Substitutions in a minibinder against a DUF6922 protein

The starting design is an 86-residue helical minibinder that lies across a largely loop-built surface of a DUF6922 domain-containing protein from Flavobacteriaceae. Structures and outcomes here are all computed, and none has been tested by experiment.

Target: MKKSHNIASSKGKNLKGYFPGPVFWDVDPSVLDVEKDKIFIIERVLSRNMGDPQYFELLERLYPISDIVRCAKKSEQICGNSSIRAVAKRYGIRPDHMKNYNPSFG

Starting binder: NEIIEILRELIKNSKNPRHRKVLRLLLARAKRSRLSDSKAAKILRRAKRANSDGDVEEAFFYVLWIFWDVFSDSFIDIFKEIFRRQ

Predicted complex (target, then binder):
């Protein structure tokens, strides 16, 4: 009982208003759990980063870079060639090492 | 109106039924509010490029961003209600 109270009280993690724009347009960001929903949050932000470094900076405050990079390489959910190129540039990986990079676009 | 043209094209090309439902709502909203290309100019170039490249998912997000920017937080609350109940 007391263990779970301490864990819950130490994790101020309301994501409402944390990322600019409609990153979480289809869910209520206030119900997202930074620990339990880690993969979903990383995938959504990496797909919707606008090429803007603030999204990577905000994400890196939540998770270690190693976790972000592992997710970027393994995920089948990160879409958008422009977003993928920005992820690849930020973390020094090749865009074609990300699953949904499509060189036939444009 | 380029926004209306992009919306129609994405409705035709999207394979995601939830995204098509959203796009139809956005199209109706754009027609009613007379949303001008100049109000959306900052993101419209990105939407046009993604659309012409065939990157339907990226174009959808940029269109969504245009509407979020113009219609504020109440727009996103409307979408949450739609997905929750209808």
């Amino acid at each position: 009982m007391k263990k779970s109270h301490n864990i819950a009280s130490s994790k101020g993690k309301n994501l409402k208003g944390y990322f600019p724009g409609p990153v979480f347009w289809d869910v209520d960001p206030s119900v997202l759990d930074v620990e339990k929903d880690k993969i979903f949050i990383i995938e959504r932000v990496l797909s919707r980063n606008m090429g803007d470094p603030q999204y990577f900076e905000l994400l890196e405050r939540l998770y270690p870079i190693s976790d972000i990079v592992r997710c970027a390489k393994k995920s089948e959910q990160i879409c958008g060639n422009s977003s993928i190129r920005a992820v690849a540039k930020r973390y020094g990986i090749r865009p074609d090492h990300m699953k949904n990079y499509n060189p036939s676009f444009g | 109106n380029e926004i209306i043209e992009i919306l129609r094209e994405l409705i035709k090309n999207s394979k995601n039924p939830r995204h098509r439902k959203v796009l139809r709502l956005l199209l109706a909203r754009a027609k009613r509010s007379r949303l001008s290309d100049s109000k959306a100019a900052k993101i419209l170039r990105r939407a046009k490029r993604a659309n012409s490249d065939g990157d339907v998912e990226e174009a959808f997000f940029y269109v969504l961003w245009i509407f979020w920017d113009v219609f504020s937080d109440s727009f996103i609350d409307i979408f949450k209600e739609i997905f929750r109940r209808q």

The binder's fourth helix supplies most of the interface, laying F60, F61, Y62, L64, W65 and W68 over a patch formed by the target's G21, P22, W25 and M50. Binder H19, V22 and F83 also surround that tryptophan, while binder D55 and E58 hydrogen-bond to the target's backbone around N81.

The first candidate is L64F, at a leucine resting on the target's P22 and W25. It is predicted to weaken binding sharply. No reliable pose emerges, perhaps because the site is too closely fitted to leucine to accept a ring.

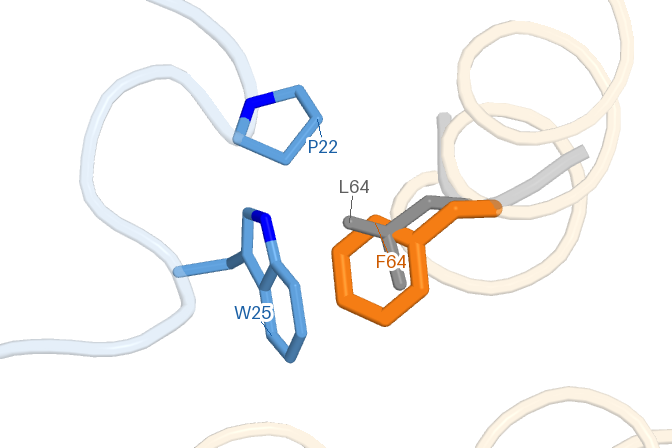
L64F beside target P22 and W25, with the old side chain gray, the new one orange and target residues blue. Here and below, any dashes link polar atoms that lie close in one sampled model; the text counts only contacts that most of the models share.

F83W enlarges another neighbor of target W25. Predicted binding is essentially unchanged, so the starting design stays. The indole reaches along target residues W25 to P29 and hydrogen-bonds to the backbone of W25 and V27. There seems to be room here, but the extra contacts bring no clear gain.

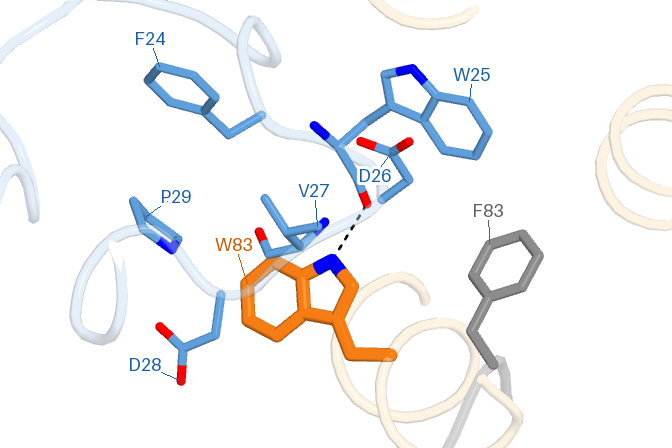
F83W with target residues F24 through P29.

Next come D53L, F61L and W68M. D53 touches target G106, F61 sits on target P22, R48 and M50, and W68 covers target G21 and P22. Together they are predicted to weaken binding greatly, leaving no dependable pose. Losing two central rings is a plausible cause, though no substitution is isolated.

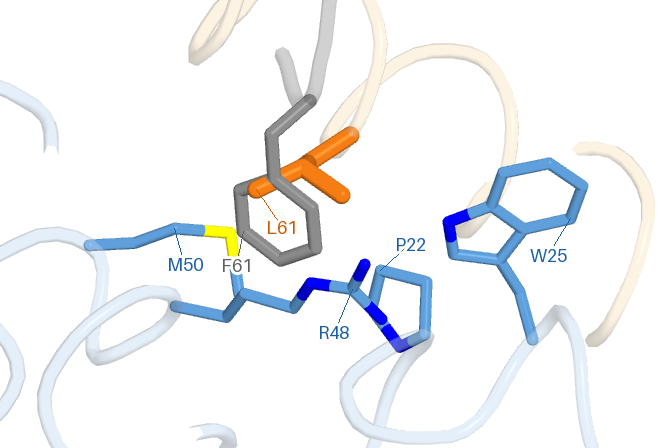
F61L with target P22, W25, R48 and M50.

D53H, D55I and W68D change the residues touching, respectively, the target's G106, its N81 backbone and F105, and its G21 and P22. A large weakening is predicted, and the binder cannot be placed with confidence. Aspartate would be a poor cover for a nonpolar proline, but the other changes may contribute.

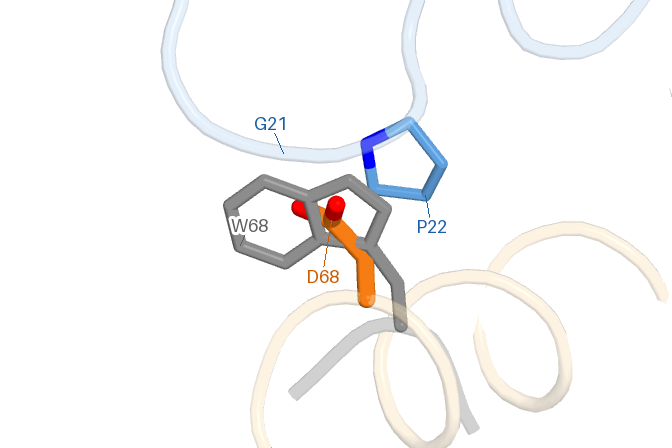
W68D near target G21 and P22, with the variant laid onto the earlier pose.

Another candidate pairs D55L, at the hydrogen bond to target N81, with L64Q, over target P22 and W25. This is predicted to weaken binding severely. The pose is uncertain; lost hydrogen bonding or a polar amide in a greasy site could each be responsible.

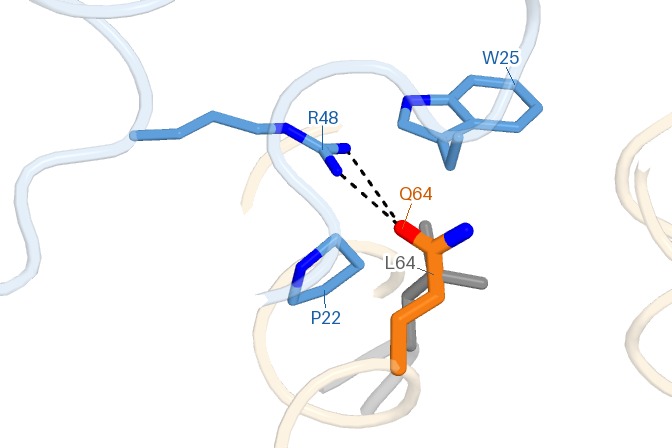
L64Q with target P22, W25 and R48.

R46Q replaces an arginine that lies against target M50 and bonds to its backbone. It comes with I76L and K80L, at positions without stable target contacts. The set is predicted to weaken binding. Q46 only grazes M50, L80 brushes target D26, and L76 stays out of contact, so the missing hydrogen bond is a reasonable suspect.

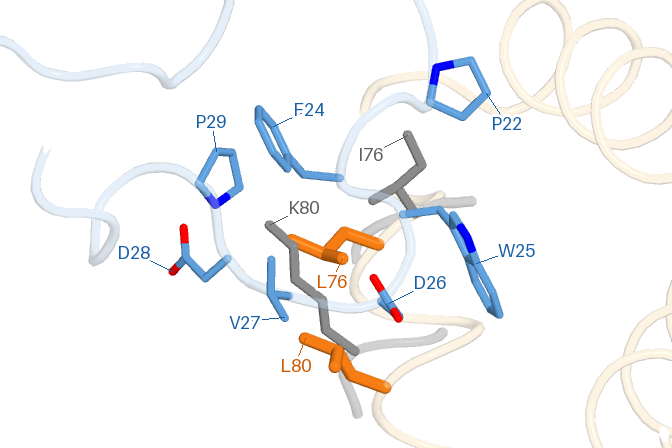
K80L and I76L with target P22 and F24 through P29.

W68Y changes the ring over target G21 and P22. It is predicted to strengthen binding and becomes the running best. Tyrosine keeps both contacts, while binder I43 gains target M50, binder K80 gains target W25 and D26, and binder W65 loses target P20. The smaller ring may let neighboring helices settle closer.

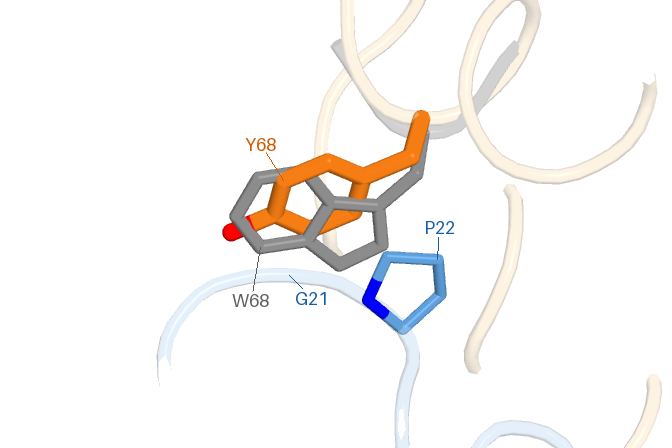
W68Y over target G21 and P22.

On that background, I76V shortens a side chain that now reaches target W25. The prediction is weaker binding. Valine makes no lasting contact, and binder I43 and K80 lose their recent gains. Isoleucine's particular shape probably matters, since the earlier leucine also failed to reach the target.

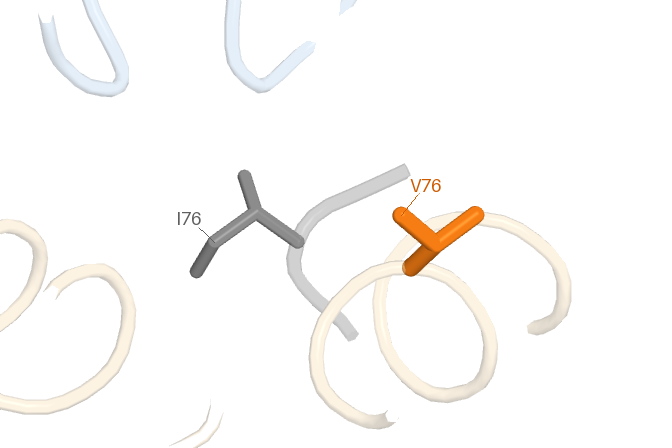
I76V, with the old binder laid onto the new pose and no target residue close enough to draw.

E57D and K80R both preserve charge. E57 touches target C79, and K80 lies along target W25, D26 and V27. The pair is predicted to strengthen binding, and both are carried forward. D57 only skims target R48 and C79, whereas R80 hydrogen-bonds to the backbone of target F24 and V27 and reaches P29. Arginine's multiple donors suit exposed carbonyls, making it the likelier contributor, though it is not tested alone.

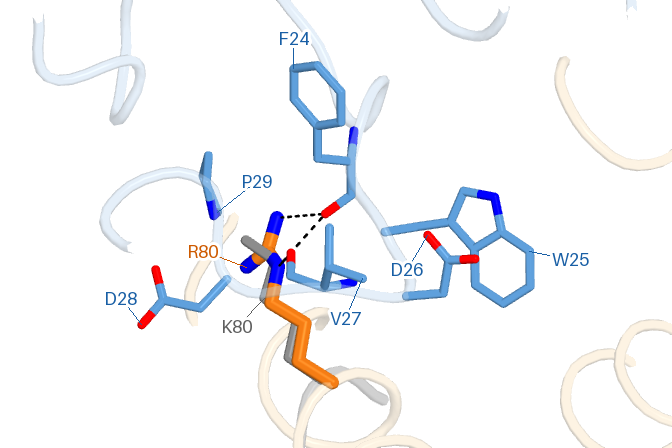
K80R with target residues F24 through P29.

L64Y returns to the leucine on target P22 and W25. Binding is predicted to weaken drastically, with no trustworthy pose. As with phenylalanine, an aromatic ring probably does not fit.

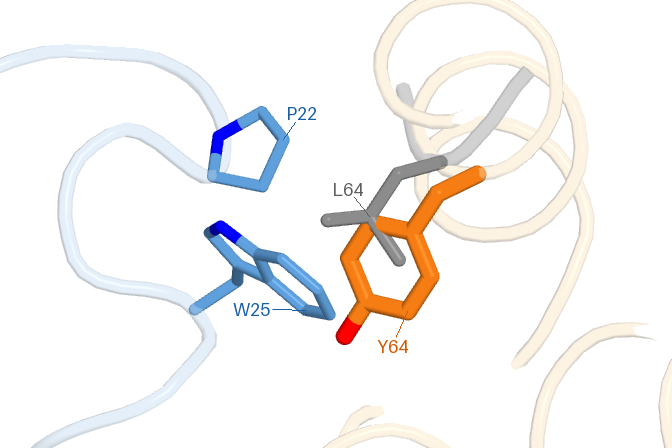
L64Y beside target P22 and W25.

F61Q and R80W alter the ring on target P22, R48 and M50 and the arginine bonded to target F24 and V27. They are predicted to weaken binding. W80 retains the backbone bonds, and Q61 bonds to target S83 and the M50 backbone but leaves P22. The new polar contacts may not repay the lost aromatic packing.

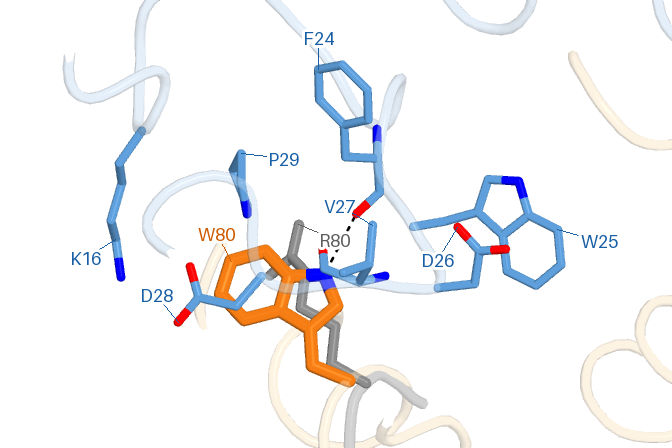
R80W with target K16 and F24 through P29.

Then come E58D, I76S and F83I. E58 bonds to the backbone of target N81 and S82, I76 contacts target P22 and W25, and F83 contacts target W25 and D26. Much weaker binding is predicted. D58 hardly reaches target G80, S76 loses contact, and I83 shifts to target V27 and D28. Shortening all three likely loosens both ends of the interface.

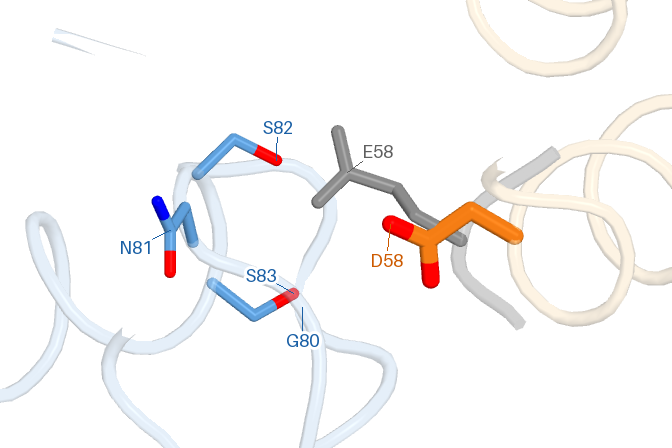
E58D with target G80 through S83.

F83R, alone, replaces the ring against target W25 and D26. It is predicted to weaken binding substantially. Arginine bonds to the backbone of target F24, W25 and V27 but no longer packs against W25, and binder H19 also loses that tryptophan. Since F83W is tolerated, aromatic cover seems more valuable here than hydrogen bonds.

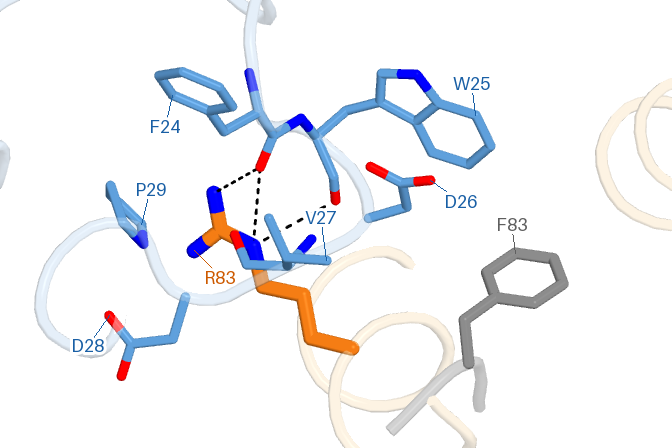
F83R with target F24 through P29, the old binder laid onto the new pose.

H19Q and E58I change a histidine against target W25 and the glutamate bonded to target N81 and S82. The result is a steep predicted weakening. Q19 scarcely meets W25, and I58 lies against target R48, C79 and G80 without those bonds. Either change could be responsible.

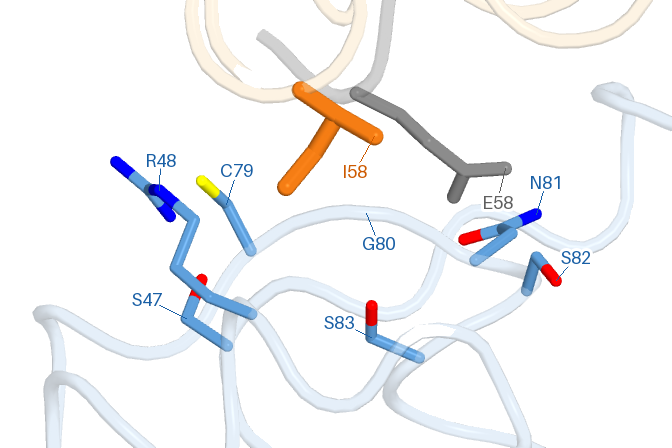
E58I with target S47, R48 and C79 through S83.

E58I is also tried with F61L and Y62F, altering that same glutamate and two rings on target M50. This combination is predicted to weaken binding heavily. No credible pose remains to explain why, although F61L also appears in an earlier candidate that loses its pose.

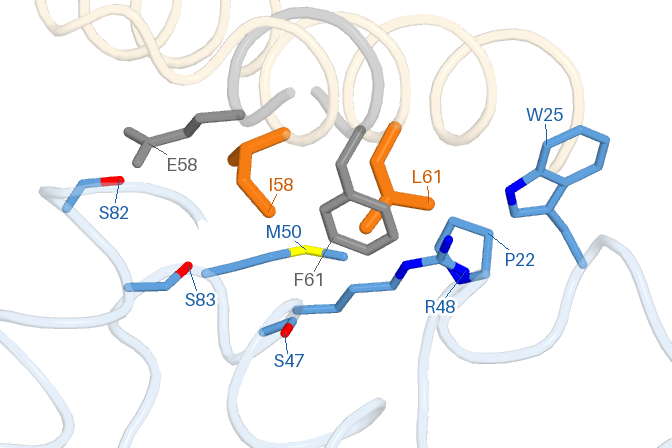
F61L and E58I with target P22, W25, S47, R48, M50, S82 and S83.

R18H, E58S and R80K affect an arginine grazing target D26 and the backbone-bonding residues at either end of the interface. They are predicted to weaken binding by a wide margin. H18 has no stable contact, S58 just brushes target G80, and K80 keeps the bond to target F24 but not V27. Both ends probably lose grip.

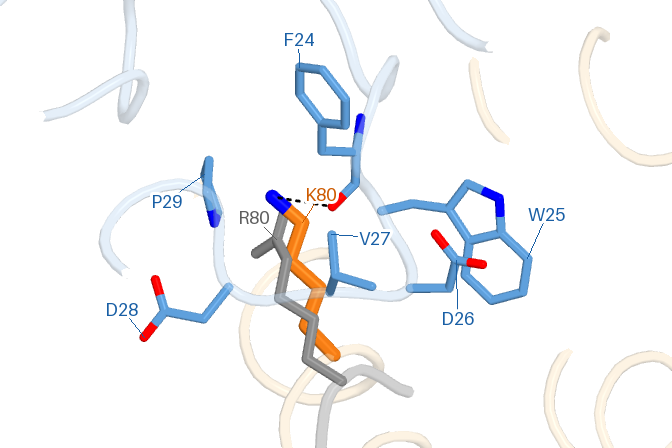
R80K with target residues F24 through P29.

E58L, Y62H and W65F change the glutamate beside target G80 to S82, the tyrosine on target M50, and the tryptophan spanning target P20, G21, P22, M50 and Y55. The trio is predicted to strengthen binding and becomes the running best. L58 touches only G80, H62 keeps M50, F65 keeps G21, P22 and M50, and binder F61 gains target V23. Smaller rings may seat the helix better, but the contacts do not explain the gain. The glutamate's hydrogen bonds appear dispensable in this setting.

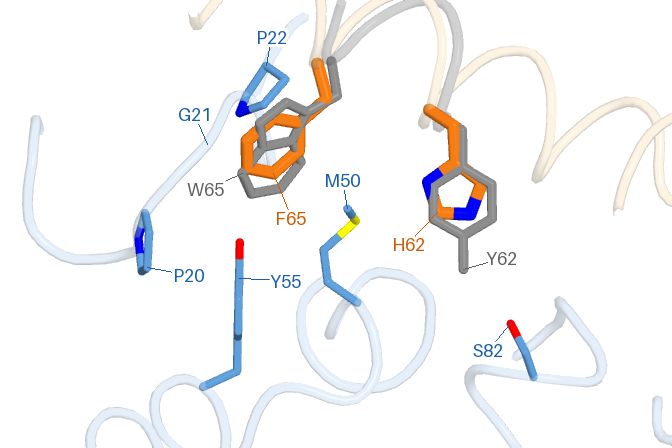
W65F and Y62H with target P20, G21, P22, M50, Y55 and S82.

V22G, L58D and R84A replace a valine on target W25, the leucine on target G80, and an arginine without steady contact. A major weakening of binding is predicted. Binder G22 nearly loses W25, A84 stays out of contact, and binder F61 slips off target P22, V23 and M50. D58 bonds to target S82 and binder R18 forms a salt bridge with target D26, but these apparently cannot offset the lost packing.

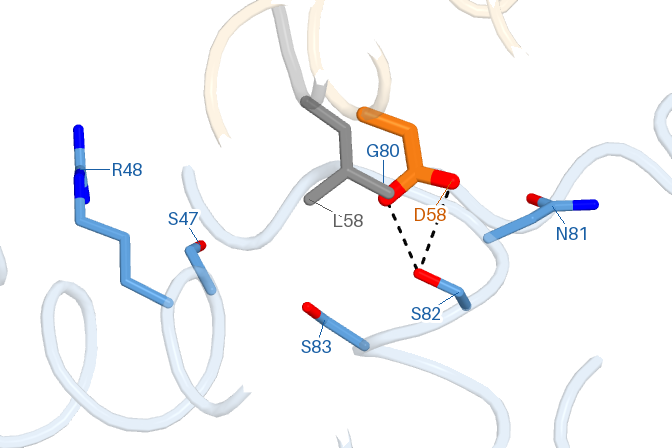
L58D with target S47, R48 and G80 through S83.

The overall best carries E57D, E58L, Y62H, W65F, W68Y and K80R. Its interface is modelled with confidence, and it is predicted to bind much more strongly than the start.

Final binder: NEIIEILRELIKNSKNPRHRKVLRLLLARAKRSRLSDSKAAKILRRAKRANSDGDVDLAFFHVLFIFYDVFSDSFIDIFREIFRRQ

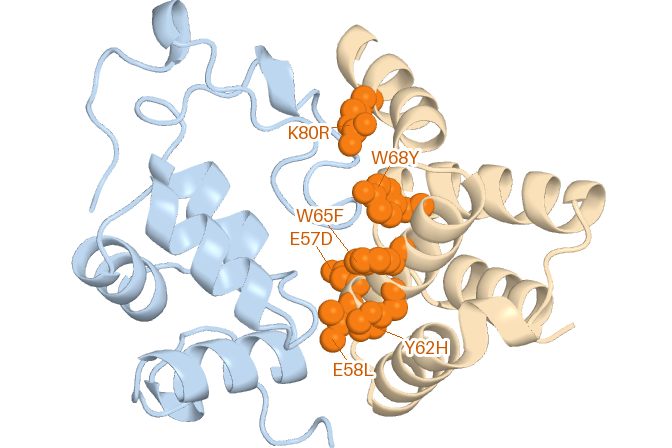
The final complex, with the target pale blue, the binder pale orange and side chains that differ from the start as orange spheres.

The predictions favor closely fitted nonpolar packing over the target's G21, P22, W25 and M50. On the binder, that means leucine at 64, isoleucine at 76, an aromatic at 83 and tyrosine rather than tryptophan at 68. F61, H62 and F65 complete the cover of M50, while H19, V22 and F60 help enclose W25, although none of these is varied alone.

At the edges, the favored design bonds to the target's backbone through binder R46, D55 and R80. Position 58 depends on context: leucine belongs to an improved combination, while aspartate, serine and isoleucine appear only in much poorer ones. The predictions argue against rings at 64, shortening 76, and trading packing on the target's P22 or W25 for extra hydrogen bonds.